Client: The target is glutaredoxin, with this sequence: MTRVKIYSTGTCPICDKAKSLLTKWGVAYQEIRVDQDQAGLKEMMQVSNNARTVPQITIDEKWIGGFTELTELHMDGELDDLIESPD

The starting minibinder has this sequence: SLARMRDRIETLGNFLELIIQNLDPNNHENIREAIQLAKELIDLIIEFKKFVRGLSSASDREMMRMIRRLQRKIVRLGKRVLRQ

The two are predicted to dock like this:
Amino acid sequence: MTRVKIYSTGTCPICDKAKSLLTKWGVAYQEIRVDQDQAGLKEMMQVSNNARTVPQITIDEKWIGGFTELTELHMDGELDDLIESPD
Amino acid sequence: SLARMRDRIETLGNFLELIIQNLDPNNHENIREAIQLAKELIDLIIEFKKFVRGLSSASDREMMRMIRRLQRKIVRLGKRVLRQ
């Protein structure tokens, strides 16, 4: 069961880096390619309050933001807390 | 802990690498800032290696302060360059 979703396109170096870091950190994720999936694009806009850029990331359906917000959560230790055990 | 300090420093390196890859070549101010932050990160890595070996005069608190200061600068530049 994956708790992390990343909305991406195939031509997105920032998306590629975000996926690489999630893998490095041992965080499983579901990728939704919004350039290939019209329903996925609608889903991204709904969860992100109409964000038009990729990547967008959710954890347990809660919108986190993009690459910067994800890396901030990780660096502050909060990502592990959200994934492994809620306090 | 040393493991979390190391992980933060590694993550900052990955973040700065992405920023550099996405710099607008015509935005000379952002390029200059990225170069300066790269130099600061190298200095931090050197100081951290000394710290791990017991060869640094820095305390745990001082080392964390250096890491957090650089983190704030890199995140600020990243928000401008990556526009998330």

Consultant: The structures and binding changes we discuss are computed predictions, not experimental observations.

Client: What does the binder mutation p.Lys79Arg do?

Consultant: Lys79, in the binder's helix 3, rests against target Thr68 and forms a salt bridge with Glu72. With arginine, computed binding goes up, and this candidate becomes the parent sequence, on which later candidates are built and judged until a better one replaces it. Arg79 keeps those contacts and also pairs with target Glu69, probably because its broad charged group can span the neighbouring acids. Elsewhere, binder Arg8 gains a salt bridge to target Asp76.

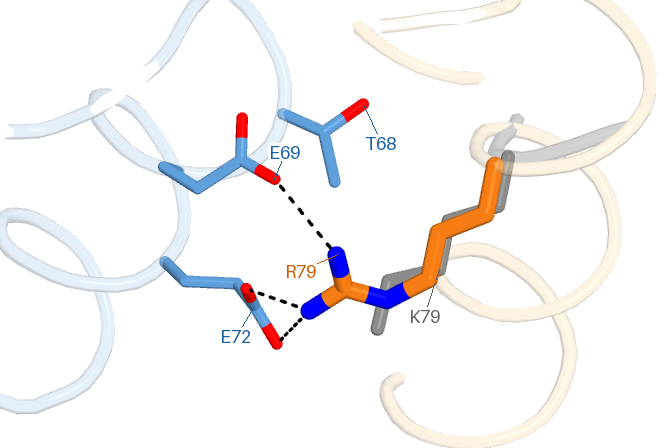
The p.Lys79Arg site, with the old side chain in gray, the new one in orange, and target Thr68, Glu69 and Glu72 in blue. Here and below, any dashes link polar atoms that lie close in one sampled model; a bond that most other predictions lack is treated as absent in the text.

Client: What about p.Leu18Phe, in helix 1?

Consultant: Leu18 sits against target Ile14, Lys17 and Phe67. This candidate is expected to be a much weaker binder, so leucine stays. The prediction cannot place the variant reliably on the target. A rigid aromatic ring may be too bulky for this spot.

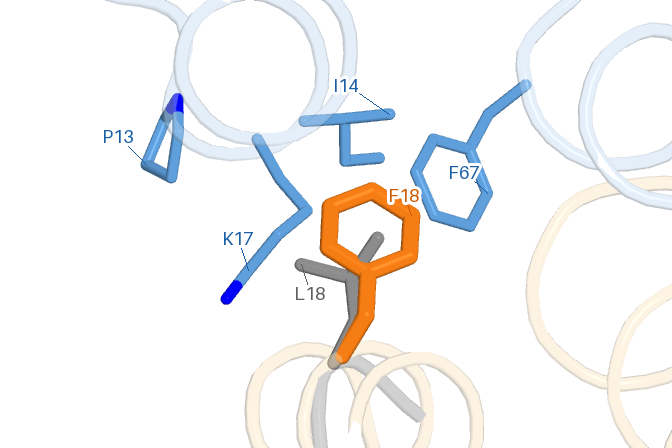
The p.Leu18Phe variant laid onto the parent's pose, near target Pro13, Ile14, Lys17 and Phe67.

Client: How does p.Phe15Ile compare?

Consultant: Phe15, in helix 1, touches target Phe67, Thr68, Thr71 and Met75. Computed binding is essentially unchanged, and the mutation is not kept. Ile15 retains only Thr71 and Met75, while binder Asn14 loses target Leu21 and binder Glu17 loses its salt bridge to target Lys17. The contacts do not explain why these losses cost so little.

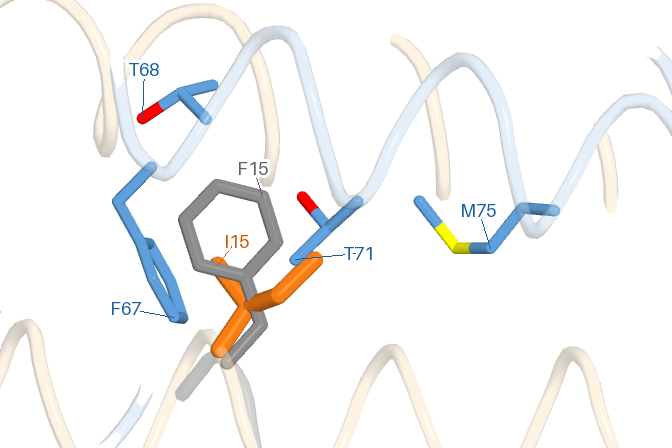
The p.Phe15Ile site with target Phe67, Thr68, Thr71 and Met75.

Client: And p.Asp7Gln?

Consultant: Asp7, early in helix 1, hydrogen-bonds to target His74. The modelled interaction gets far weaker, so aspartate remains. No trustworthy bound arrangement emerges. Glutamine can form hydrogen bonds too, which suggests that aspartate's shorter reach or negative charge is what suits the histidine.

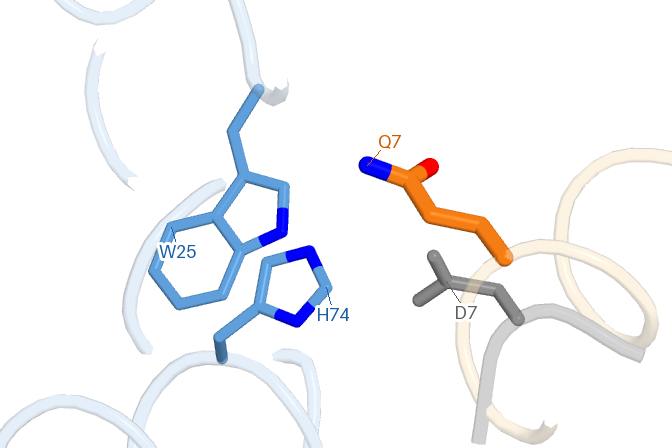
The p.Asp7Gln site beside target Trp25 and His74.

Client: What happens with p.Arg79His?

Consultant: Arg79 lies against target Thr68 and pairs with Glu69 and Glu72. Histidine is predicted to destabilize the complex, and the parent sequence keeps arginine. The variant's placement is uncertain, but a shorter, mostly uncharged side chain is plausibly a poor partner for those glutamates.

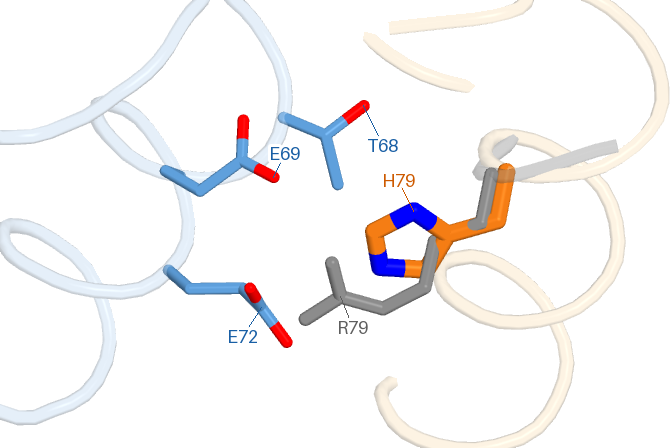
The p.Arg79His site with target Thr68, Glu69 and Glu72.

Client: How does p.Phe15Leu fare?

Consultant: The parent still has Phe15 against target Phe67, Thr68, Thr71 and Met75. Computed binding goes down sharply, and the candidate is set aside. There is no dependable structure to inspect. Since isoleucine is tolerated and has the same size, shape is the likely issue: leucine branches one carbon farther from the backbone.

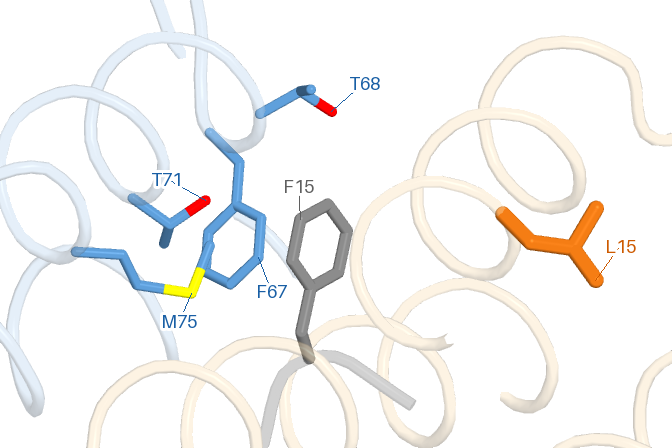
The p.Phe15Leu variant overlaid on the parent's pose, with target Phe67, Thr68, Thr71 and Met75.

Client: What does p.Gln84Met do at the binder's C-terminus?

Consultant: Gln84 sits in a loop and contacts target Gly66. This candidate is far inferior by the score, so glutamine stays. Its binding geometry is unresolved, and the parent's modest contact does not explain so large an effect.

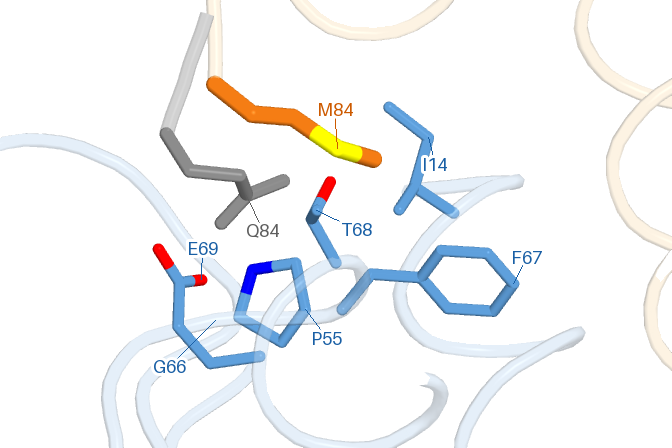
The p.Gln84Met site, with target residues including Pro55, Gly66 and Phe67.

Client: And p.Arg8Thr, in helix 1?

Consultant: Arg8 hydrogen-bonds to the backbone of target Met75 and forms a salt bridge with Asp76. The modelled interaction gets weaker, and arginine is retained. The new contacts cannot be assigned with confidence, but threonine has no charge to offer Asp76 and is probably too short to reach that backbone.

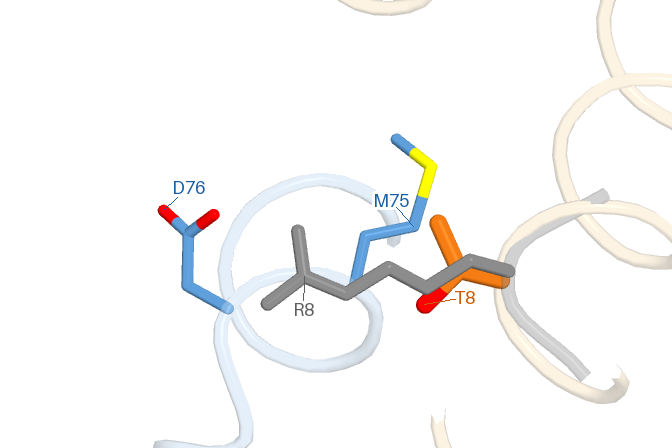
The p.Arg8Thr site beside target Met75 and Asp76.

Client: What is the prediction for p.Gln84Phe?

Consultant: This again replaces the glutamine lying against target Gly66. The candidate is expected to be a far weaker binder and is dropped. Like the methionine variant, it has no reliable placement. Large hydrophobic groups seem unwelcome at the end of this parent, though the structural cause is unclear.

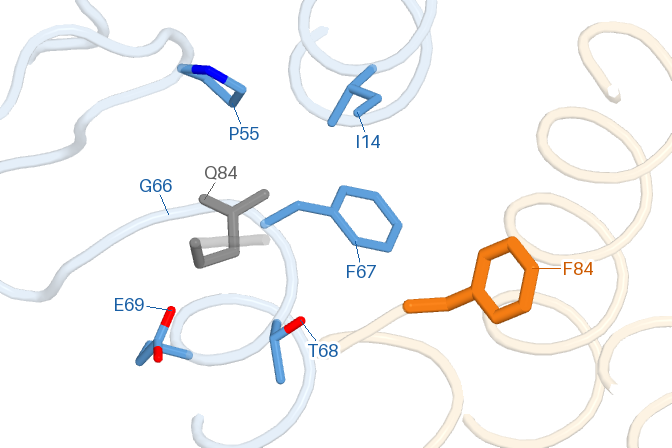
The p.Gln84Phe variant laid onto the parent's pose, with target residues including Pro55, Gly66 and Phe67.

Client: How about p.Leu18Val?

Consultant: Leu18 contacts target Ile14, Lys17 and Phe67. Valine is predicted to stabilize the complex, so it joins Arg79 in the parent sequence. Val18 touches the same residues. Binder Asn14 now leans on target Lys17 and hydrogen-bonds to it, while binder Leu82 loses contact with target Phe67. With valine ahead of leucine and phenylalanine far behind, a compact side chain probably lets helix 1 settle more comfortably.

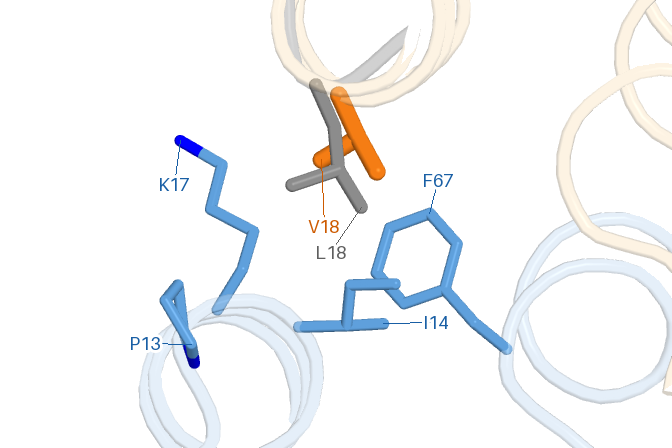
The p.Leu18Val site with target Pro13, Ile14, Lys17 and Phe67.

Client: What does p.Val75His do?

Consultant: Binder Val75, in helix 3, rests against target Glu72. Computed binding goes down, and valine stays. His75 still touches Glu72 and adds hydrogen bonds to that residue's backbone and to target Thr71. Those bonds may not repay the cost of fitting a larger polar ring into the interface and stripping away its water.

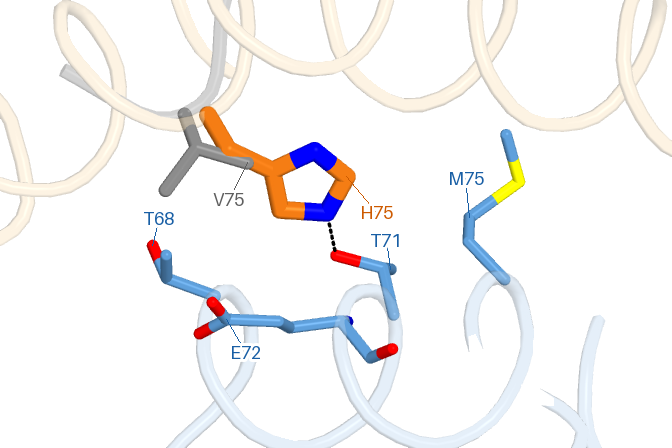
The p.Val75His site with target Thr68, Thr71, Glu72 and Met75.

Client: Where does p.Gln84Arg rank?

Consultant: In the current parent, Gln84 only grazes target Thr53 and Gln56. The candidate is about level by the score and is not adopted. Arg84 merely brushes target Ala51 and Thr53, so neither side chain seems to contribute much.

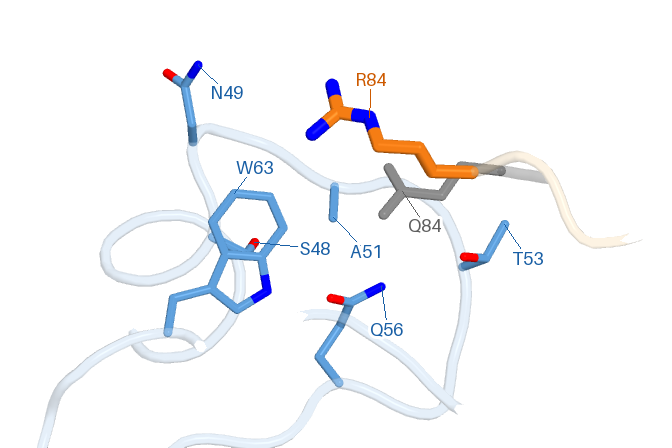
The p.Gln84Arg site, with target residues including Ala51, Thr53 and Gln56.

Client: And p.Leu12Met?

Consultant: Leu12, in helix 1, lies against target Met75. The modelled interaction gets stronger, and Met12 enters the parent sequence. It makes only glancing contact with Met75, but binder Arg4 gains a salt bridge to target Asp80. Flexible methionine may allow a small adjustment that helps elsewhere, since its own contact does not explain the gain.

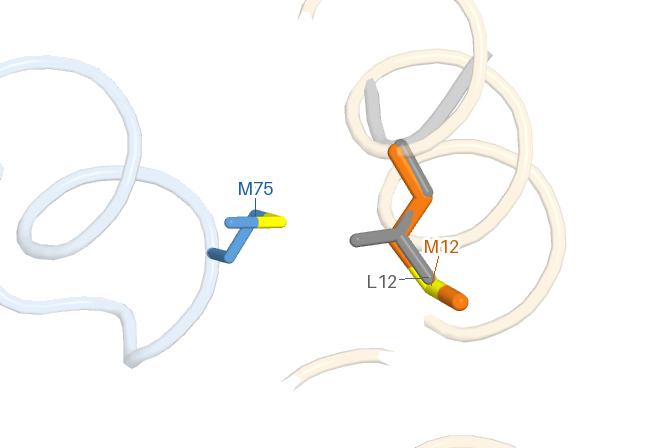
The p.Leu12Met site beside target Met75.

Client: What happens with p.Phe15Val?

Consultant: In this parent, Phe15 touches target Phe67, Thr68 and Met75. The candidate is expected to be a stronger binder and becomes the parent sequence. Val15 nestles against target Phe67 and Thr71, and the backbone of binder Gly78 gains a hydrogen bond to target Thr68. Valine branches next to the backbone, like the tolerated isoleucine and unlike leucine, and its small size may let helix 3 approach. Those other candidates have an earlier parent, though, so the comparison is imperfect.

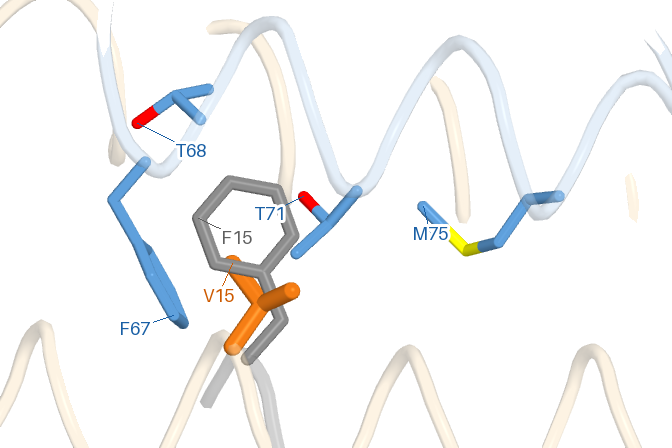
The p.Phe15Val site with target Phe67, Thr68, Thr71 and Met75.

Client: How does p.Gly78Gln compare?

Consultant: Gly78, in helix 3, makes that backbone hydrogen bond to target Thr68. Glutamine is predicted to destabilize the complex severely, so glycine remains. No convincing bound structure results. The backbone probably comes so close to the target that a long side chain has no room.

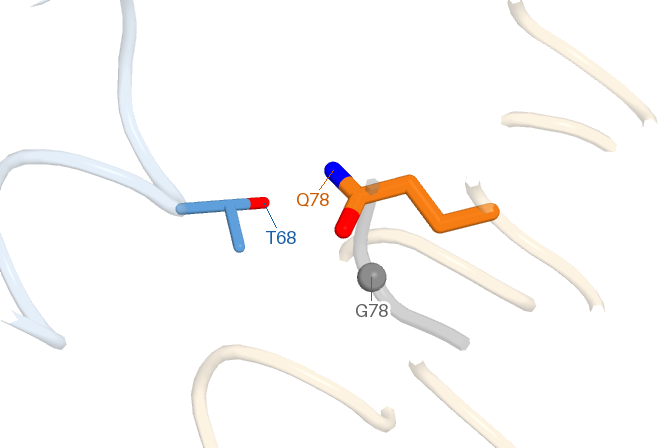
The p.Gly78Gln variant overlaid on the parent's pose, beside target Thr68.

Client: What about p.Val18Thr?

Consultant: Val18 sits among target Ile14, Lys17 and Phe67. This candidate is inferior by the score, and valine is kept. Thr18 holds on to Phe67 alone. Threonine has nearly valine's shape, with a hydroxyl replacing a methyl, so the site appears to favor nonpolar character as well as compactness.

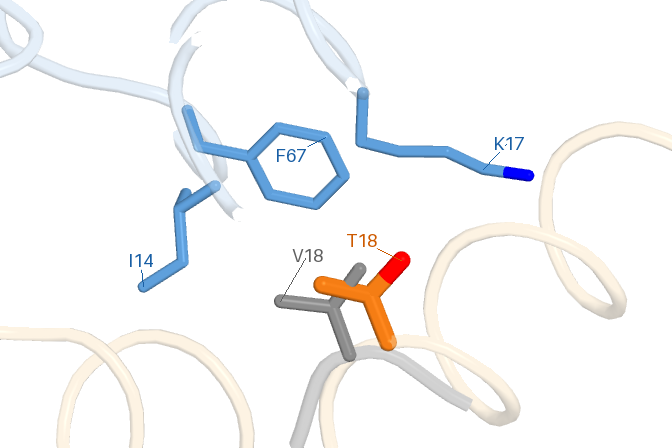
The p.Val18Thr site with target Ile14, Lys17 and Phe67.

Client: How does p.Gln84Val fare?

Consultant: Gln84 makes only faint contact with target Thr53 and Gln56. Computed binding holds roughly steady, and the parent sequence is unchanged. Val84 settles against target Gln56, Trp63 and Gly65. The cost of pinning down a mobile chain end may cancel the benefit of this packing.

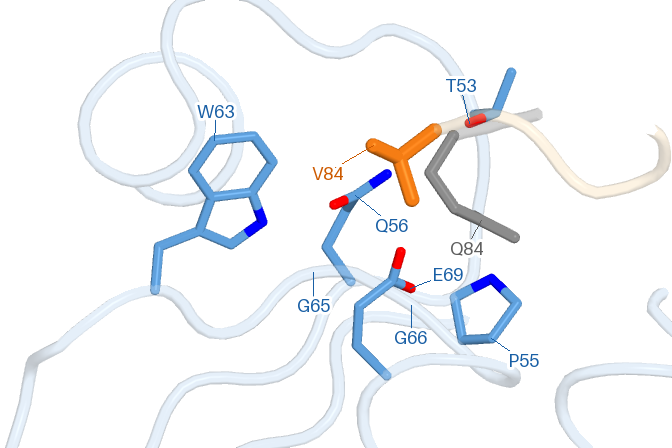
The p.Gln84Val site, with target residues including Thr53, Gln56, Trp63 and Gly65.

Client: What does p.Glu17Trp do?

Consultant: Binder Glu17, in helix 1, forms a salt bridge with target Lys17. The modelled interaction gets weaker, so glutamate stays. Trp17 finds no lasting partner on the target, and the bridge from binder Arg4 to target Asp80 also disappears. The likely cause is that charge pairing is lost with no packing to replace it.

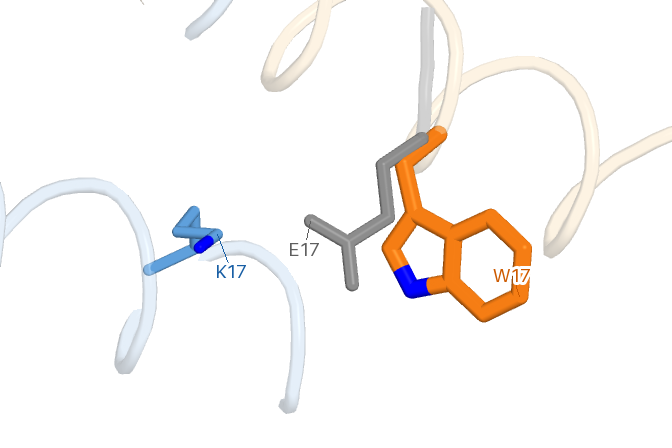
The p.Glu17Trp site beside target Lys17.

Client: Which candidate is best overall?

Consultant: The one carrying p.Leu12Met/p.Phe15Val/p.Leu18Val/p.Lys79Arg, which is expected to be a much stronger binder than the start and has a confidently predicted interface. Its sequence is: SLARMRDRIETMGNVLEVIIQNLDPNNHENIREAIQLAKELIDLIIEFKKFVRGLSSASDREMMRMIRRLQRKIVRLGRRVLRQ

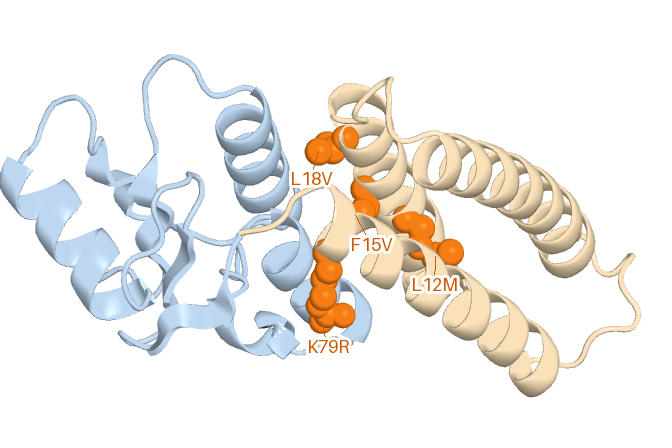
The whole complex, with the target in pale blue, the binder in pale orange, and the side chains of p.Leu12Met/p.Phe15Val/p.Leu18Val/p.Lys79Arg as orange spheres.

Client: So what does this target want from a binder?

Consultant: The predictions favor a compact, nonpolar centre presented by helices 1 and 3. Valine suits binder position 15, against target Phe67 and Thr71, and position 18, against target Ile14, Lys17 and Phe67. Binder Gly78 appears to leave room for a backbone hydrogen bond to target Thr68, and binder Val75 is preferred to histidine against target Glu72. Target Met75 is covered by binder Arg8, Thr11 and Gln71, with methionine favored over leucine at nearby position 12.

Around that centre, they favor polar partners with matching charge and reach. Binder Arg79 pairs with target Glu69 and Glu72, while binder Arg8 and Arg4 meet target Asp76 and Asp80, respectively. Binder Glu10 and Glu17 likewise pair with target Lys24 and Lys17, and binder Asp7 hydrogen-bonds to target His74. The roles of Arg4, Glu10, Thr11 and Gln71 rest on modelled contacts alone, as no candidate changes them.

On the binder, the predictions argue against an aromatic or polar residue at 18, leucine at 15, a long side chain at 78, and giving up the charges at 7, 8, 17 or 79. Position 84 offers no computed gain: arginine and valine make little difference, while methionine and phenylalanine are strongly disfavored on an earlier parent. Overall, the predictions favor a close fit and complementary charges over extra bulk or added contacts alone.